The target is the ADF-H domain of twinfilin from Drosophila melanogaster.

Target sequence: EQLAKVFGKAKNGKFRVIKVSIENEQLSCGATAETKKDWERDYDKLIGPLLEKDVPCYILYRLDAKIPLGYSWLLISWTPDTASIRQKMVYASTKATLKTEFGSAYITEELHATTLDECTLEGYR

Starting minibinder sequence: QSIPTRFFTEVADEFEEKYPGVEATENLLREFFRQFLRGNGISSDDFSEDEVERFFRRFLRFFRRRNQ

Structure prediction before any mutation:
Amino acid sequence: EQLAKVFGKAKNGKFRVIKVSIENEQLSCGATAETKKDWERDYDKLIGPLLEKDVPCYILYRLDAKIPLGYSWLLISWTPDTASIRQKMVYASTKATLKTEFGSAYITEELHATTLDECTLEGYR
Amino acid sequence: QSIPTRFFTEVADEFEEKYPGVEATENLLREFFRQFLRGNGISSDDFSEDEVERFFRRFLRFFRRRNQ
């Protein structure tokens, strides 16, 4: 499904989390999951299972805090230490494009994570 | 843009966001550049110390041209 359509559905409440990957230097939707509980209860249940040990990705995660545009979102840049240096550079350099395509005003929190502990709710805090 | 150029653009943008109006001395840029690498999981396993310094010097040339 085209990434722009996924983003639109997410902003309308369909998805709690979007995993975004880079394939051939283009942003691609890797996975989605719908809201199950509040953002705190969904966090550890939905984020960790989407992370691949050696493969970077972005996670867009909907917080329940409201902003004028709708709900605020957390952007996690997952760049595990075991990923290749080329992948680390590609993801570090593409984040601005992702924020523009999703809409920077929706992203109120950012997290750079290189370990799984940083991607838990406890690590976020 | 090439991957190094896009990478350097991101480093420069984040530097300017964190240190608005601050004089960008070589030492401050070096420390920020090294912190940026670590924050993106780029460690001594990826780059030797000599490679980090060479990469930093490429960034420094980019940064100075960008700010002319």

All structures and binding effects described here were computed, not measured.

### Trial 1: E10S/I42Q

Judged against the starting design, E10S/I42Q reduced predicted binding. The binder's loop residue Ile42 had rested against target Ile85 and Lys88, while Glu10 in helix 1 had only grazed the target. The variant could not be placed reliably, so its contacts are unknown. Putting a polar amide beside target Ile85 may have been costly, though neither substitution was tested alone.

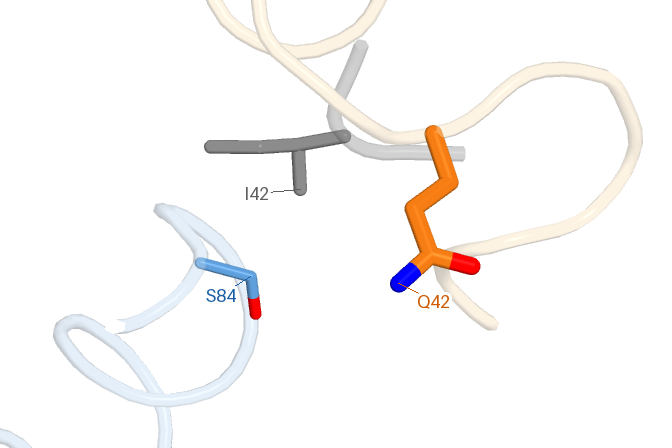
I42Q near target Ser84, with the old binder overlaid on the new pose, the old side chain in gray, the new one in orange and the target in blue. Throughout, dashed lines are the polar contacts of just the one model drawn; the text goes by what most predictions agree on, which may be fewer bonds.

### Trial 2: I3E/E14S

Applied to the starting design, I3E/E14S was predicted to disfavor binding. In binder helix 1, Ile3 had covered target Met89 and Val90, and Glu14 had formed a salt bridge with target Lys95. No dependable pose emerged. A carboxylate facing a greasy patch, the removal of an ion pair, or both could account for the drop.

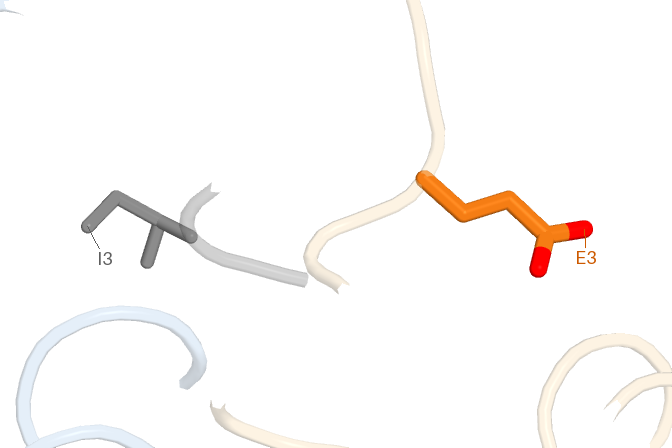
I3E, with the old binder overlaid on the new pose and no target residue near enough to draw.

### Trial 3: F7I/E10T

With F7I/E10T, the binder's modelled hold on the target loosened, and the starting design stayed in place. Phe7 in helix 1 had lain against target Met89 and Ala92. The new binding mode was uncertain, but isoleucine may not cover that surface as a flat ring does. Both new residues are also β-branched, which can be awkward in a helix.

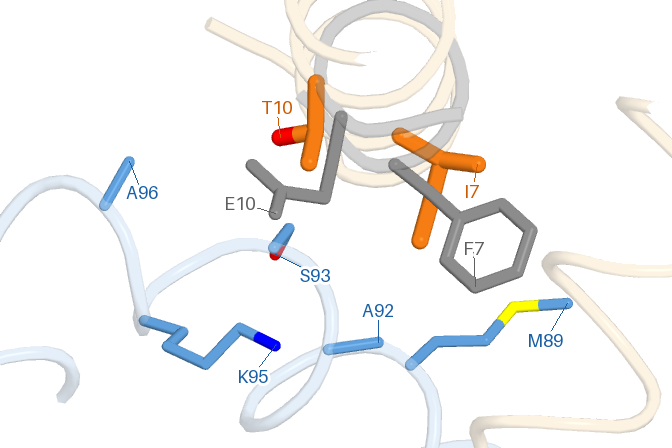
F7I/E10T with target Met89, Ala92, Ser93, Lys95 and Ala96.

### Trial 4: E10A/F32H

For the E10A/F32H variant, predicted binding improved, making it the best design so far. Binder Ala10 lightly touched target Ala92 and Ser93, while position 32 in helix 2 made no lasting contact before or after. Two backbone hydrogen bonds appeared elsewhere, from binder Phe7 to target Ser93 and from binder Gly39 to target His112. A small, helix-favoring alanine may have let the binder settle closer, although His32 could have contributed indirectly.

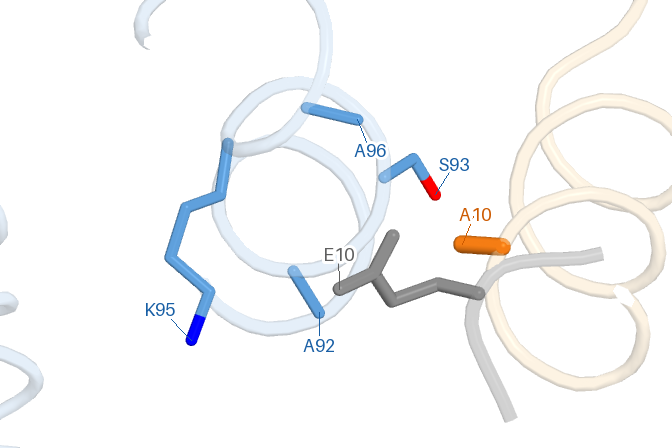
E10A with target Ala92, Ser93, Lys95 and Ala96.

### Trial 5: F36H/G39T

Compared with the best design so far, F36H/G39T greatly diminished predicted binding. In binder helix 2, Phe36 had brushed target Ala92, and Gly39 had made the backbone hydrogen bond to target His112. The variant had no trustworthy pose. Threonine may have crowded that close approach, or the more polar histidine may have disturbed packing around position 36.

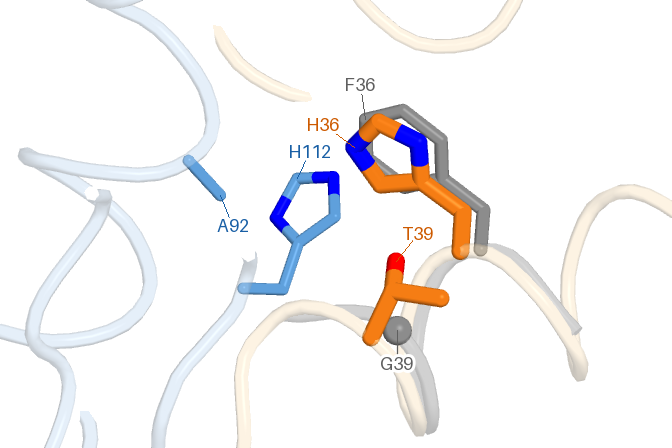
F36H/G39T with target Ala92 and His112.

### Trial 6: I3Q/R6S/D46E

Applied to the best design so far, I3Q/R6S/D46E strongly disfavored binding in the model. Binder Ile3 had sat on target Met89 and Val90, whereas Arg6 had been peripheral. In the binder's loop, Asp46 had leaned on target Ile85 and formed a salt bridge with target Lys88.

The new contacts could not be established. Still, a polar residue at position 3 again accompanied a loss, and glutamate at 46, though it keeps the charge, may reach too far.

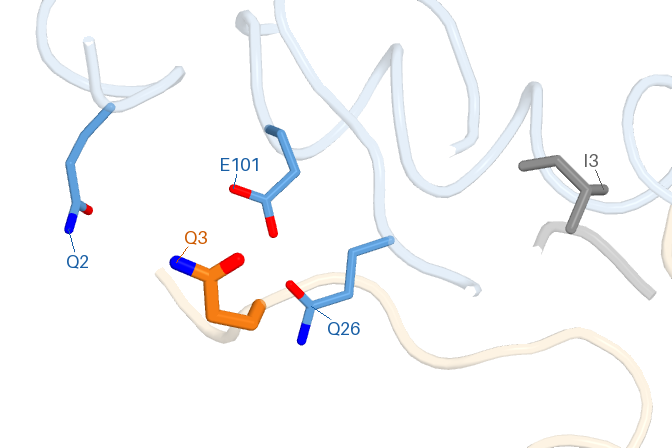
I3Q, with the old binder overlaid on the new pose, beside target Gln2, Gln26 and Glu101.

### Trial 7: N40S/D46I

With N40S/D46I, the predicted hold loosened sharply, and no clear binding mode remained. Asn40 in binder helix 2 had contacted target Ala92, which a shorter serine might miss. Isoleucine at 46 cannot replace aspartate's salt bridge to target Lys88, so either substitution could have been responsible.

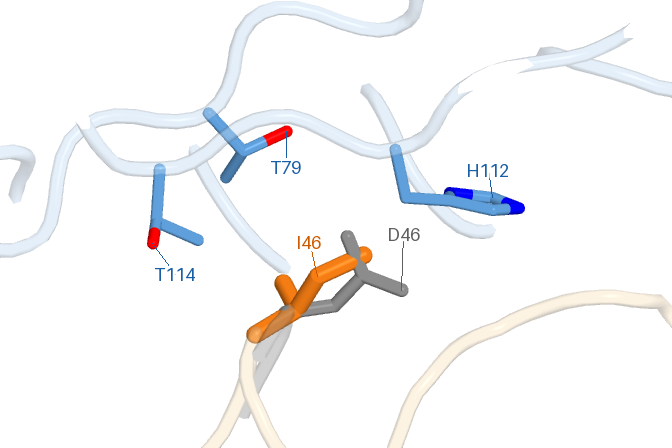
D46I, with the old binder overlaid on the new pose, beside target Thr79, His112 and Thr114.

### Trial 8: F7S/G41Q

For the F7S/G41Q variant, computed binding deteriorated greatly. Serine removed the binder ring that had covered target Met89 and Ala92. The backbone of binder Gly41 had hydrogen-bonded to target Lys88 and His112, perhaps using a loop geometry that glycine adopts most easily. Without a reliable pose, both explanations stayed tentative.

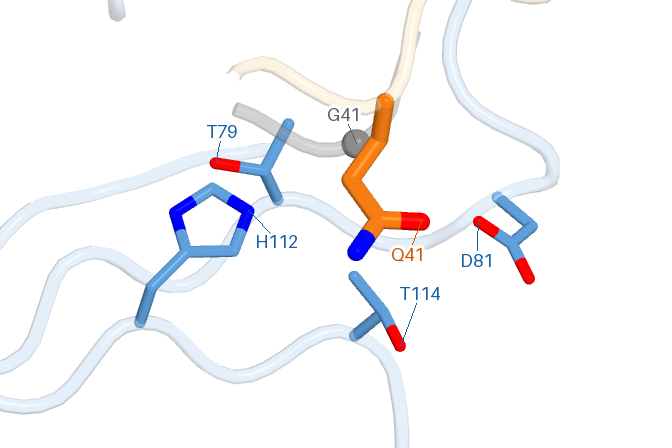
G41Q with target Thr79, Asp81, His112 and Thr114.

### Trial 9: R6H/F36I/F47V

Judged against the best design so far, R6H/F36I/F47V gave much weaker predicted binding. Binder Arg6 and Phe36 had made only glancing contacts, while Phe47 in the loop had pressed against target Ile85. The variant's placement was uncertain. Valine may have been too short at 47, and losing two aromatic rings could also have unsettled the binder's own core.

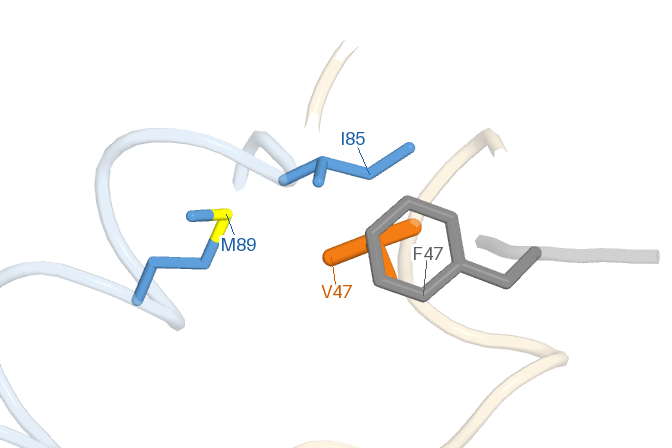
F47V with target Ile85 and Met89.

### Trial 10: I3L/F47L/F55M

Applied to the best design so far, I3L/F47L/F55M strongly favored predicted binding, and all three substitutions were carried forward. Binder Leu3 kept the contacts with target Met89 and Val90 and also reached target Arg86. Binder Leu47 still met target Ile85, and Met55 in helix 3 still met target Met89.

All three positions stayed hydrophobic while changing shape, which suggests a better fit to the same surface. The added contact came from Leu3, but the gain cannot be assigned to it alone.

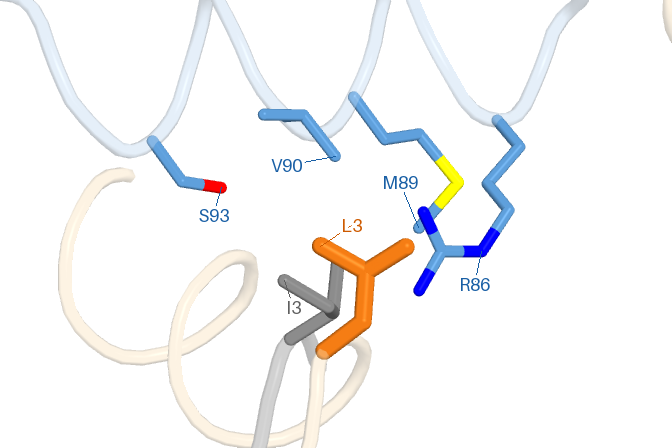
I3L with target Arg86, Met89, Val90 and Ser93.

### Trial 11: P4E/D45R

With P4E/D45R, the modelled hold tightened, and this became the best design so far. Neither binder position had made steady contact before. Now Glu4 skimmed target Met89, and Arg45 in the loop just reached target Asp81 and Thr82.

Such light contacts hardly explain the gain. Replacing a negative charge with a positive one near target Asp81 may have helped, as may a change at the start of helix 1.

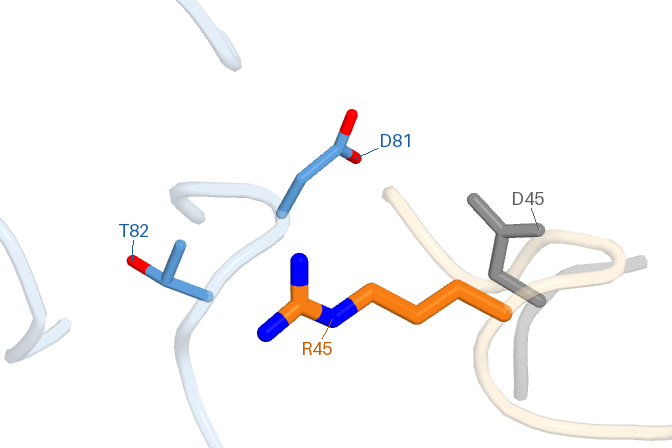
D45R with target Asp81 and Thr82.

### Trial 12: F7V/G41Y/D46S

For the F7V/G41Y/D46S variant, binding was predicted to deteriorate severely. Binder Val7 still touched target Met89 but lost target Ala92 and the backbone hydrogen bond to target Ser93. Binder Tyr41 lay against target Thr114, giving up glycine's backbone bond to target Lys88. Binder Ser46 stayed on target Ile85 but lost the salt bridge to that same lysine.

Elsewhere, binder Met55 left target Met89, and binder Arg6 came close to the like-charged target Arg86. New packing by binder Ala10 and Ile42 evidently did not compensate.

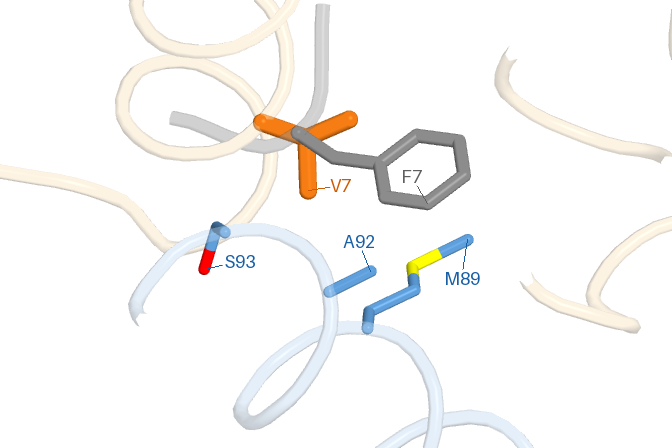
F7V with target Met89, Ala92 and Ser93.

### Trial 13: E23P/S43T

Compared with the best design so far, E23P/S43T made little difference to predicted binding and was not kept. Both binder loop positions had lacked steady target contacts. Pro23 still had none, and Thr43 only grazed target Asp81. Binder Ile42 lost contact with target Ile85, as did binder Met55 with target Met89, at no apparent cost.

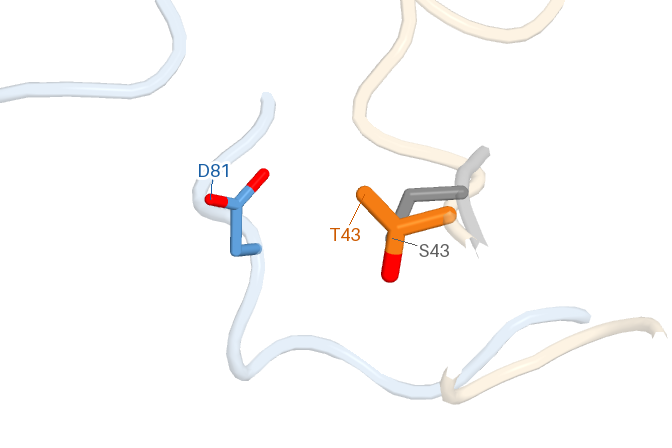
S43T with target Asp81.

### Trial 14: L3V/R6L

Applied to the best design so far, L3V/R6L was roughly binding-neutral in the model and was not adopted. Binder Val3 retained leucine's contacts with target Arg86, Met89 and Val90. Binder Leu6 gave up arginine's salt bridge to target Glu25 and merely brushed target Ser93, while binder Ile42 slipped off target Ile85. These losses may have been offset by a new salt bridge from binder Arg45 to target Asp81 and firmer packing of binder Ala10 against target Ser93.

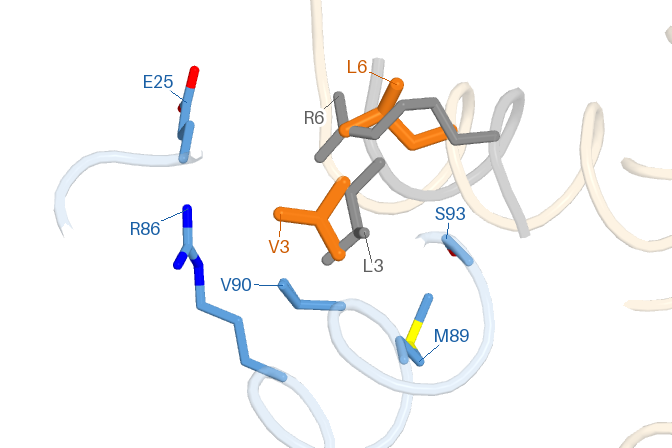
L3V/R6L with target Glu25, Arg86, Met89, Val90 and Ser93.

### Trial 15: E4P/G39A/R57Q

With E4P/G39A/R57Q, the predicted hold was essentially unchanged, so the best design so far stood. Binder Ala39 rested against target His112 in place of glycine's backbone hydrogen bond, and binder Pro4 and Gln57 made no lasting contact. Binder Arg6 gained packing on target Ser93 and a hydrogen bond to target Thr94, binder Ser43 bonded to target Asp81, and binder Met55 left target Met89.

The harmless return of proline hints that D45R mattered more in trial 11, though the accompanying substitutions could have masked a cost.

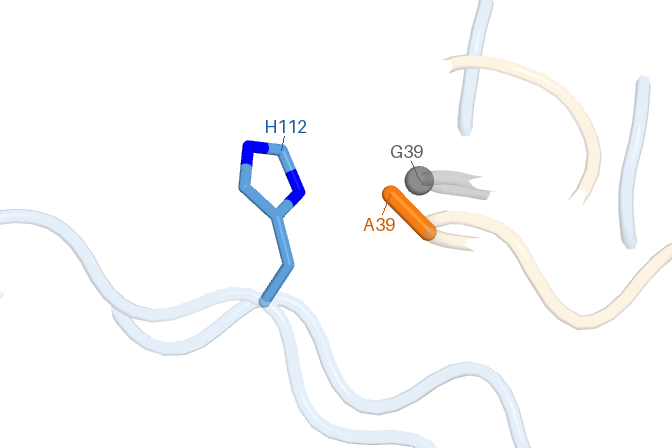
G39A with target His112.

### The overall best design

The design from trial 11 ranked highest, with predicted binding far better than the start. It carried I3L/P4E/E10A/F32H/D45R/F47L/F55M.

Final sequence: QSLETRFFTAVADEFEEKYPGVEATENLLREHFRQFLRGNGISSRDLSEDEVERMFRRFLRFFRRRNQ

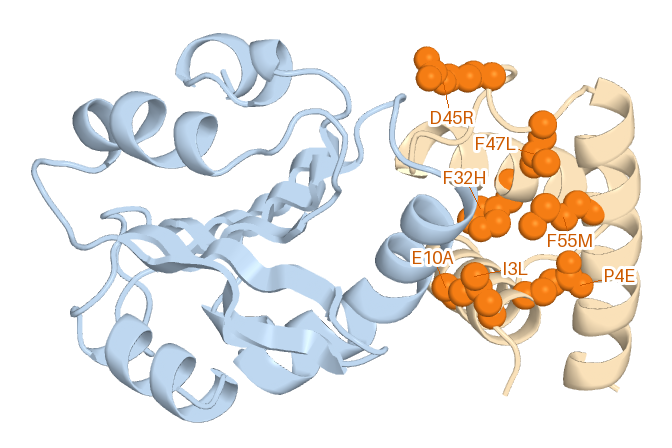
The final complex, with the target in pale blue, the binder in pale orange and side chains that differ from the start as orange spheres.

The predictions favored hydrophobic coverage of the target helix bearing Ile85, Met89, Val90 and Ala92. On the binder, that meant an aliphatic residue at 3 (leucine or valine), an aromatic ring at 7, and Ile42, Leu47 and Met55, with Phe36 and Asn40 against target Ala92.

They also favored keeping the polar anchors. Binder Asp46 and the Gly41 backbone held target Lys88, and binder position 39 met target His112, where glycine or alanine fitted. A small residue at 10 and arginine at 45 accompanied gains, while the salt bridge from binder Arg6 to target Glu25 appeared replaceable.

Because substitutions always came in groups, these preferences are inferences. On that basis, the predictions argued against polar residues at binder positions 3 and 42, smaller side chains at 7, and bulk at 39 or 41, and against replacing Phe36 or Asp46.